Q: The target is the bacterial ribonuclease VapC, with this sequence: MRLIDSNVLVYVHDRTSPKQAVARGIVAGVLRGAEPGCVAVQNLSELYAVITNARRVAHPLAPADAARVVRLYWQSSRLTKLMPTVGTFGRFLDLLASTRASGADTFDAFLAATALEHGVTEVYTENTTHLERFGLRAINPFVS

The starting design is a 76-residue minibinder: QSIEDYLFSDDYPSLEEAVERFLEDNDLGEILEDEEFQETLGSLYDRLENYGEDEDLIALEVAVTVNMFVERYRAQ

Backbone model:
């Protein structure tokens, strides 16, 4: 089972991106049962934040439309949702101590802690170096 | 089997037929007579057929709609 990072989901909903087709193919593969896939709830909250932000996307969605998009993923039975646990936060603190990550990098550490606590070790992402720092095997689907 | 199993299988020629089969298989055929249900689904099918929207994302919206009506009818 592979985690789908927020940046992949953003490309699914970005009609101006040359990466949209590849991102949609990953989601379709999970929905159609070609491979098992998951998202963390953190990925869904970041998706909402990015697709509503005119500084991040060329065609931002109104809040109601963004909530509808996020709800599609949240309600799908074909996509496993990873919830943080008490153990997730302990793992997160251990990752911070061992990597000395600070600032915005701590959000990648928390995502990695969430995935690892659920036994998920692989992630589709464009952000490969940052997530590999925290012990995930990162797969960039946008490079050959 | 869930509505998503029907919608994402290759067994049906359209999303509409998959929905009809799912509801009939689950003894929920009365939902097909609901005007609000048919109006909502008709809008989704129109977006797929006439506005070029992504089939897999439309299928998810169809699934959410079907599940909402199933819950509504089972709560009565």

How does it sit on the target?

A: All structures and outcomes here are computed, and none is measured. From binder helix 1, E4 hydrogen-bonds to target S76 and S77, D5 forms a salt bridge with target R78, and F8 lies against target L31, R32 and R78. Binder D54, in a loop, pairs with target R24. On binder helix 5, D56 pairs with target R32, L57 meets target H13, L60 rests on target L31 and L72, and E61 and V64 touch target L72 and Q75, respectively. Each new design is compared with the reference, the best design so far.

Q: What is the expected binding outcome of F8->V + E55->K + D56->P?

A: Probably much diminished binding, so the starting design remains the reference. No reliable complex emerges. Valine has less reach than the F8 ring, and proline removes the salt bridge to target R32 and may disturb helix 5, but the blame cannot be divided among these substitutions.

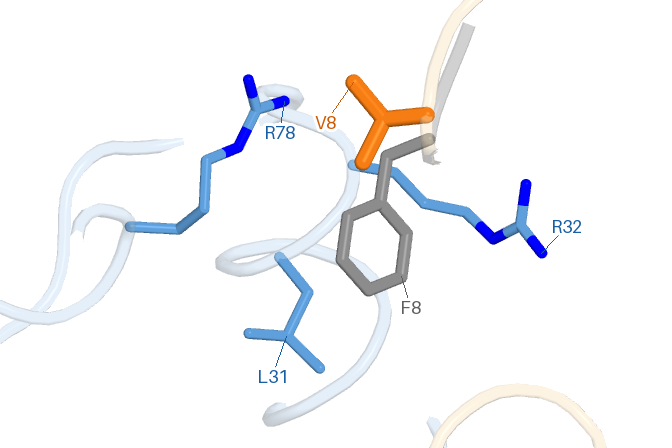
F8->V laid onto the earlier pose near target L31, R32 and R78, with the old side chain gray, the new one orange and target residues blue. These views use one predicted model apiece and draw its polar contacts as dashes; the discussion ignores those that don't recur across predictions.

Q: Relative to the reference, is the D10->L design a tighter or a looser binder?

A: Far looser, by prediction, and it is dropped. Binder D10, in a loop, only grazes target R32, yet with leucine the binder finds no dependable placement. So faint a contact explains little, though the charge may help attract this arginine-rich surface.

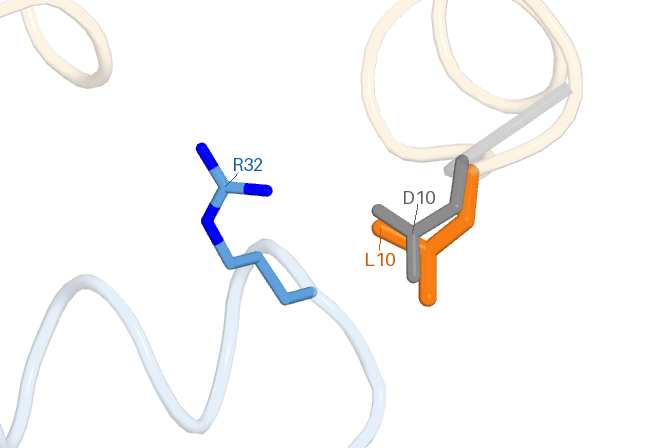
D10->L laid onto the earlier pose beside target R32.

Q: Should I expect L60->F to boost binding?

A: No, expect a steep decline, leaving the reference unchanged. Leucine fits against target L31 and L72, whereas phenylalanine yields no trustworthy pose. Both are hydrophobic, so the trouble may be how this ring fits in this design.

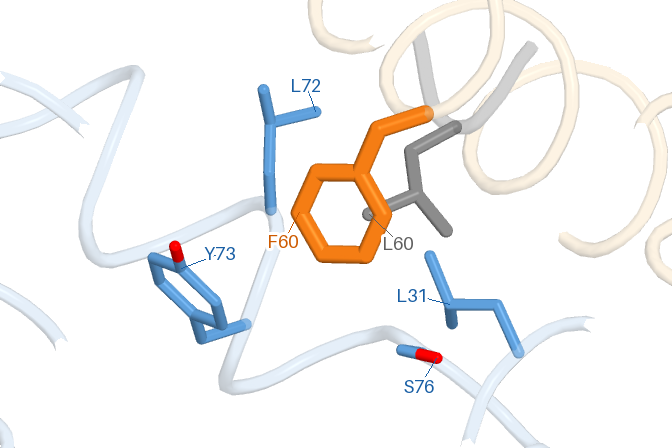
L60->F with target L31, L72, Y73 and S76.

Q: Is complex formation favoured or disfavoured by E55->K?

A: Favoured, in the prediction, and this design becomes the reference. E55, on helix 5, only brushes target R32, and lysine makes no lasting target contact, while binder E4 loses its side-chain hydrogen bond to target S77. These contacts don't explain the gain. Lysine might relieve repulsion among the binder's neighbouring acidic residues.

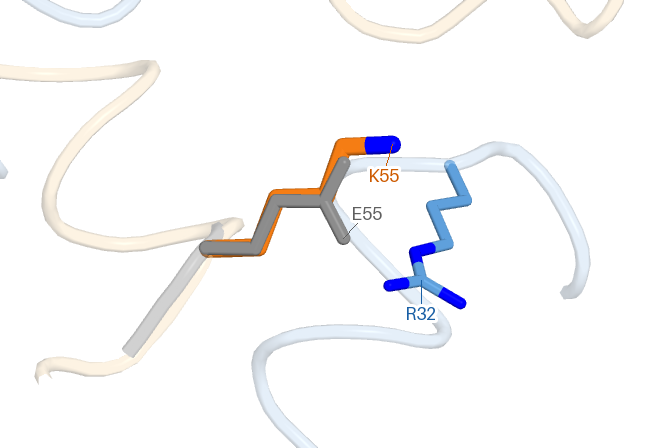
E55->K near target R32.

Q: Is the D56->F design a stronger binder than the reference?

A: No, it is predicted to be weaker and is set aside. The ring gives up aspartate's salt bridge to target R32 and settles against target V12, R24 and V27. The binder shifts, with its E4 reaching target L31 but losing hydrogen bonds to target S76 and S77. Here the new packing apparently fails to repay the lost polar contacts.

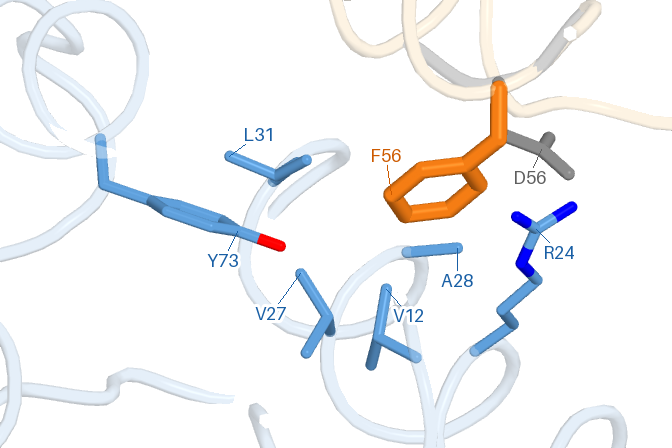
D56->F, with the old binder laid onto the new pose, among target V12, R24, V27, A28, L31 and Y73.

Q: Explain briefly how F8->L + D54->Y + V64->Q changes binding.

A: It sharply erodes modelled binding, so the reference stands. Leucine keeps target L31 and R78 but misses R32. Tyrosine lies against target V12 and R24 and hydrogen-bonds to the R24 backbone, while glutamine hydrogen-bonds to target Q75. Losing a ring and a negative charge may outweigh those bonds, though no substitution is isolated.

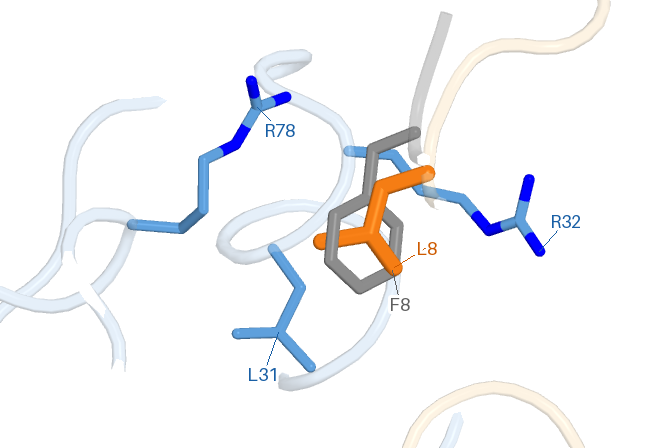
F8->L beside target L31, R32 and R78.

Q: What binding outcome is expected from D5->E?

A: Probably greatly diminished binding, and the design is not kept. Aspartate forms a salt bridge with target R78, but glutamate gives no credible complex. The charge is the same, so the extra length may suit this arrangement poorly.

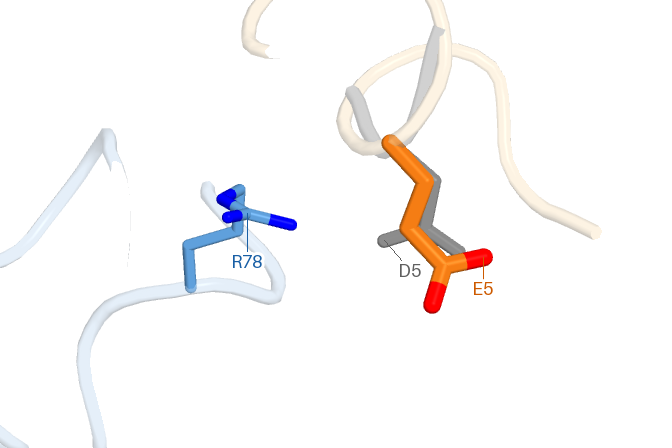
D5->E laid onto the earlier pose next to target R78.

Q: Is the D5->E + D56->F + L57->I design tighter or looser than the reference?

A: Tighter, as modelled, and all of it passes into the new reference. The binder shifts, and its E5 lies against target R32 instead of pairing with R78. F56 covers target V12, R24 and V27, I57 keeps target H13 but leaves V12, and binder L60 gains target Y73. Binder E4 again trades its hydrogen bonds for target L31.

D5->E and D56->F each hurt alone, so context matters. Perhaps E5 suits the shifted pose by attending to the arginine that D56 leaves behind, but the share due to I57 is unknown.

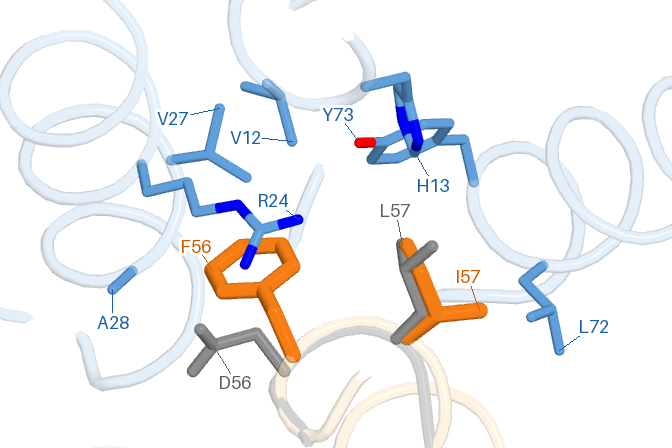
D56->F + L57->I, with the old binder laid onto the new pose, among target V12, H13, R24, V27, A28, L72 and Y73.

Q: Should I expect a boost from F8->L?

A: No, expect a decline, so F8 stays. Leucine keeps the ring's contacts with target A28 and L31 and adds R32, but binder L60 loses target L31, L72 and Y73. The ring may help seat the binder so that helix 5 can pack properly.

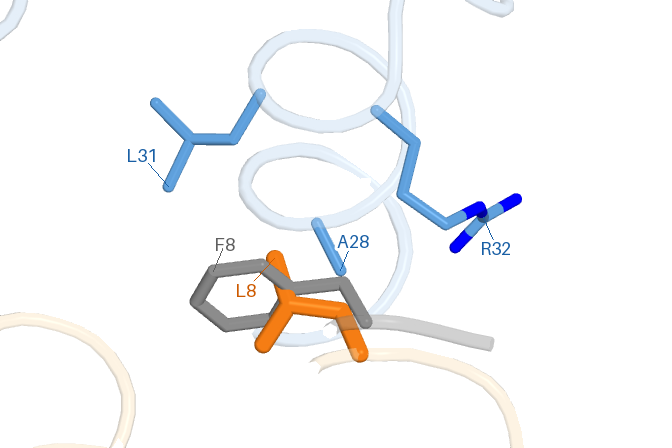
F8->L against target A28, L31 and R32.

Q: Does E5->R + R47->K + N67->D favour or disfavour the complex?

A: Neither, as predicted formation is about the same, and the reference is retained. R5 only skims target R32 and G33, where glutamate rested against R32. K47, on helix 4, still puts a positive charge near target R68, and D67 grazes target S77 as asparagine does. Binder E53 gains a salt bridge to target R68, so gains and losses could be cancelling.

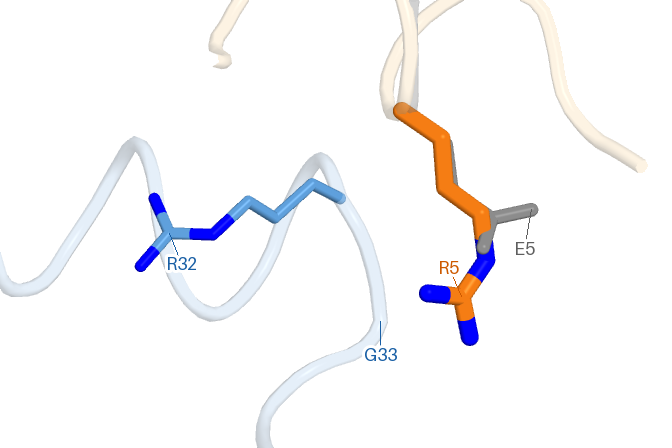
E5->R near target R32 and G33.

Q: Does F56->V make a stronger binder than the reference?

A: No, a much weaker one is predicted, and F56 stays. Valine still touches target V12 and R24 but falls short of V27, and binder V64 loses target L72. Hydrophobic character alone seems insufficient without the ring's reach.

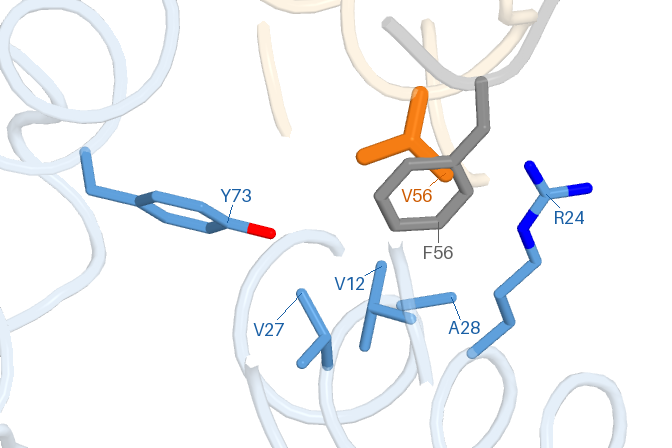
F56->V among target V12, R24, V27, A28 and Y73.

Q: How does F56->Y change binding?

A: It severely erodes computed binding and is also discarded. Tyrosine likewise keeps target V12 and R24 and loses V27. Its hydroxyl may be awkward to bury in this largely nonpolar patch, displacing the ring.

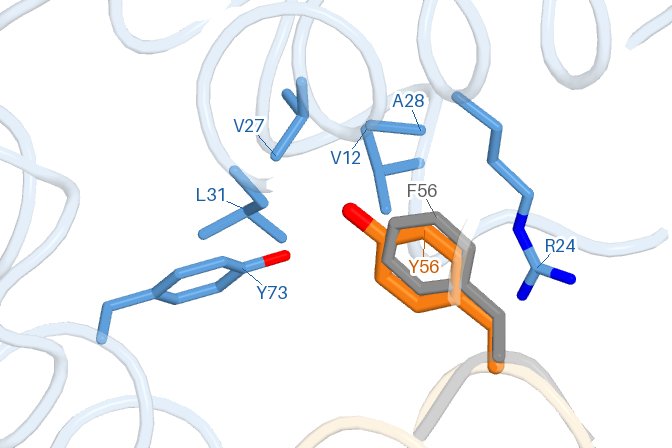
F56->Y among target V12, R24, V27, A28, L31 and Y73.

Q: What is the expected outcome of S2->Y?

A: Probably unchanged binding, so serine is kept. In the binder's opening loop, serine has only a glancing contact with target R78, while tyrosine lies against it. Extra contact at this presumably flexible edge seems to add little.

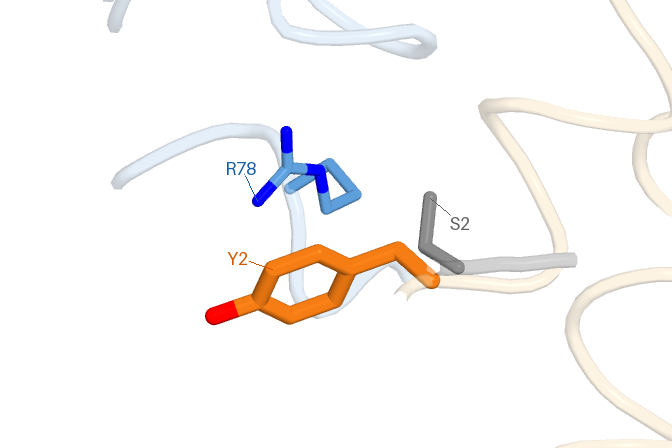
S2->Y beside target R78.

Q: Does E4->R give a tighter or a looser binder?

A: Looser, in the prediction, and the reference holds. Glutamate touches target L31 and R78. Arginine keeps L31, leaves R78, and hydrogen-bonds to target S76 and the Q75 backbone. Bringing a positive charge near the target's arginines may cost more than those bonds return.

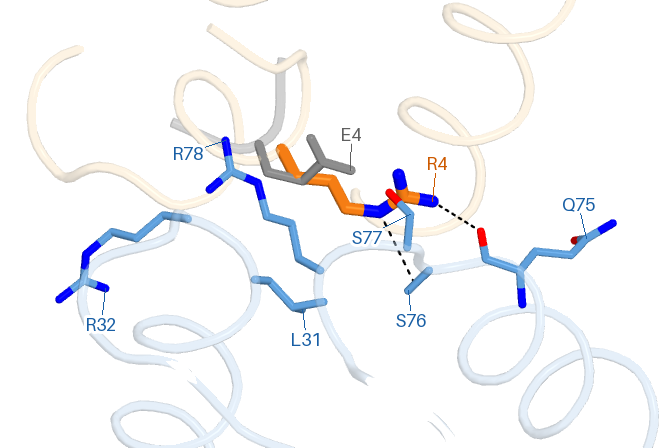
E4->R with target L31, R32, Q75, S76, S77 and R78.

Q: Should I expect N50->Y + F56->D + I57->L to boost binding?

A: No, expect a large decline, and none of it is carried forward. The design has no well-defined pose. N50, on helix 4, has no stable target contact to lose, while the other substitutions restore starting residues and remove the ring from target V12, R24 and V27. What remains resembles the poorly scoring D5->E design, although tyrosine's part is unresolved.

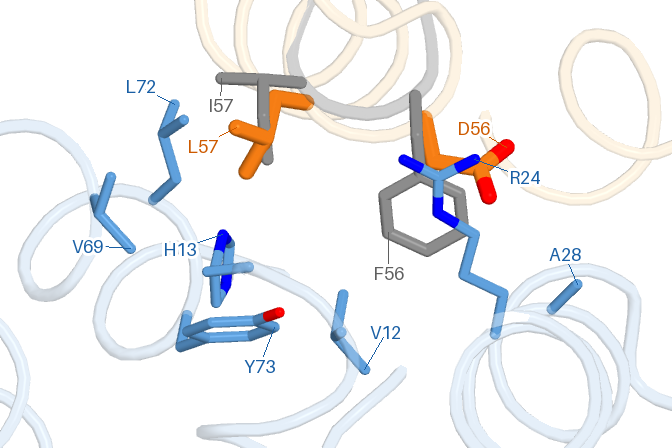
F56->D + I57->L among target V12, H13, R24, A28, V69, L72 and Y73.

Q: Is complex formation favoured or disfavoured by L60->W?

A: Favoured, by prediction, making this the reference. Tryptophan keeps leucine's contacts with target L31, L72 and Y73, extends to V27 and hydrogen-bonds to target S76. Binder F56 moves from target V12 and V27 to A28, and binder F8 gains target R32.

The indole offers a broad nonpolar face and an NH donor, which plausibly suits a hydrophobic patch with a polar rim. Phenylalanine lacks that donor, but its poor result belongs to the starting design, so the comparison is imperfect.

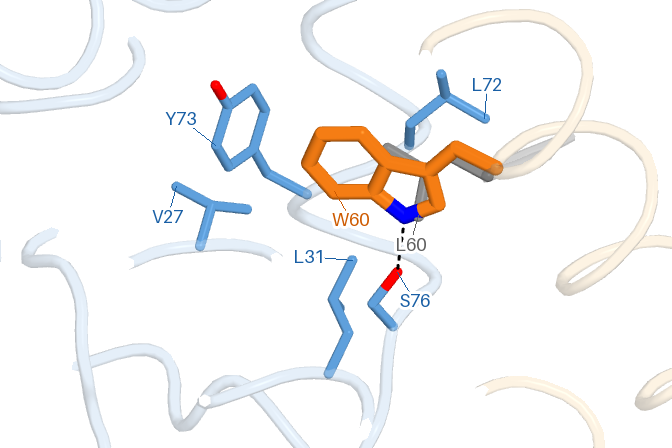
L60->W with target V27, L31, L72, Y73 and S76.

Q: Is the S14->D + I57->P + W60->L design stronger than the reference?

A: No, it is modelled as weaker and is passed over. Binder loop position 14 has no persistent target contact either way, and proline, like isoleucine, only brushes target H13 and L72. Leucine gives up target V27 and the S76 hydrogen bond. That fits tryptophan's earlier benefit, though proline may also strain helix 5.

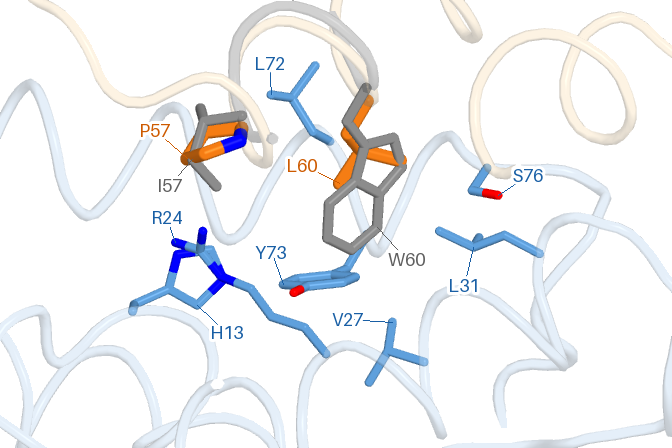
W60->L + I57->P among target H13, R24, V27, L31, L72, Y73 and S76.

Q: Briefly, how does E4->D + F56->E + V64->L change binding?

A: It heavily erodes predicted binding, leaving the reference in place. No convincing complex forms. The substitutions shorten the side chain touching target L31, replace the ring against target R24 and A28 with a charge, and add bulk beside target Q75. Losing the ring is a plausible cause, but it is not isolated.

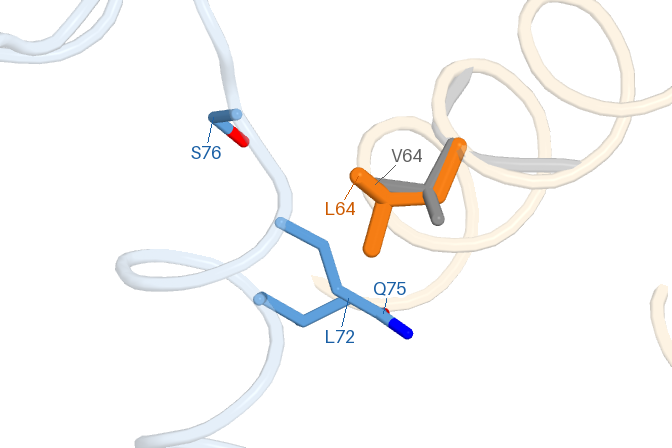
V64->L laid onto the earlier pose near target L72, Q75 and S76.

Q: Which design is best overall?

A: The one carrying D5->E + E55->K + D56->F + L57->I + L60->W, which has a confidently modelled interface and is predicted to bind far better than the start.

Its sequence is: QSIEEYLFSDDYPSLEEAVERFLEDNDLGEILEDEEFQETLGSLYDRLENYGEDKFIIAWEVAVTVNMFVERYRAQ

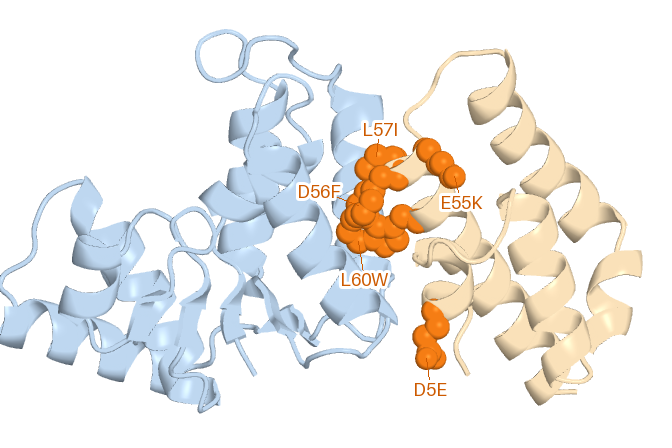
The whole final complex, with the target pale blue, the binder pale orange and side chains that differ from the start as orange spheres.

Q: What does this target want from a binder?

A: The predictions favour aromatic side chains over the patch formed by target V27, A28, L31, L72 and Y73. Binder W60 spans much of it and hydrogen-bonds to target S76, F8 covers target A28, L31 and R32, and F56 lies against target R24 and A28. Phenylalanine at binder position 56 helps only in company, here with E5 and I57.

Around that core, the favoured design sets acidic residues near the target's arginines, with binder D54 pairing with target R24 and binder E5 against target R32, although position 5 appears tolerant in the shifted pose. Binder E4, E61 and V64 complete the rim, and K55 is preferred without steady target contact.

The predictions argue against leucine at binder position 8, valine or tyrosine in place of F56, arginine at 4 and, at least in the starting design, leucine at 10 or phenylalanine at 60. Added hydrogen bonds do not by themselves make a design better, and a substitution that hurts alone may deserve another look once its neighbours change.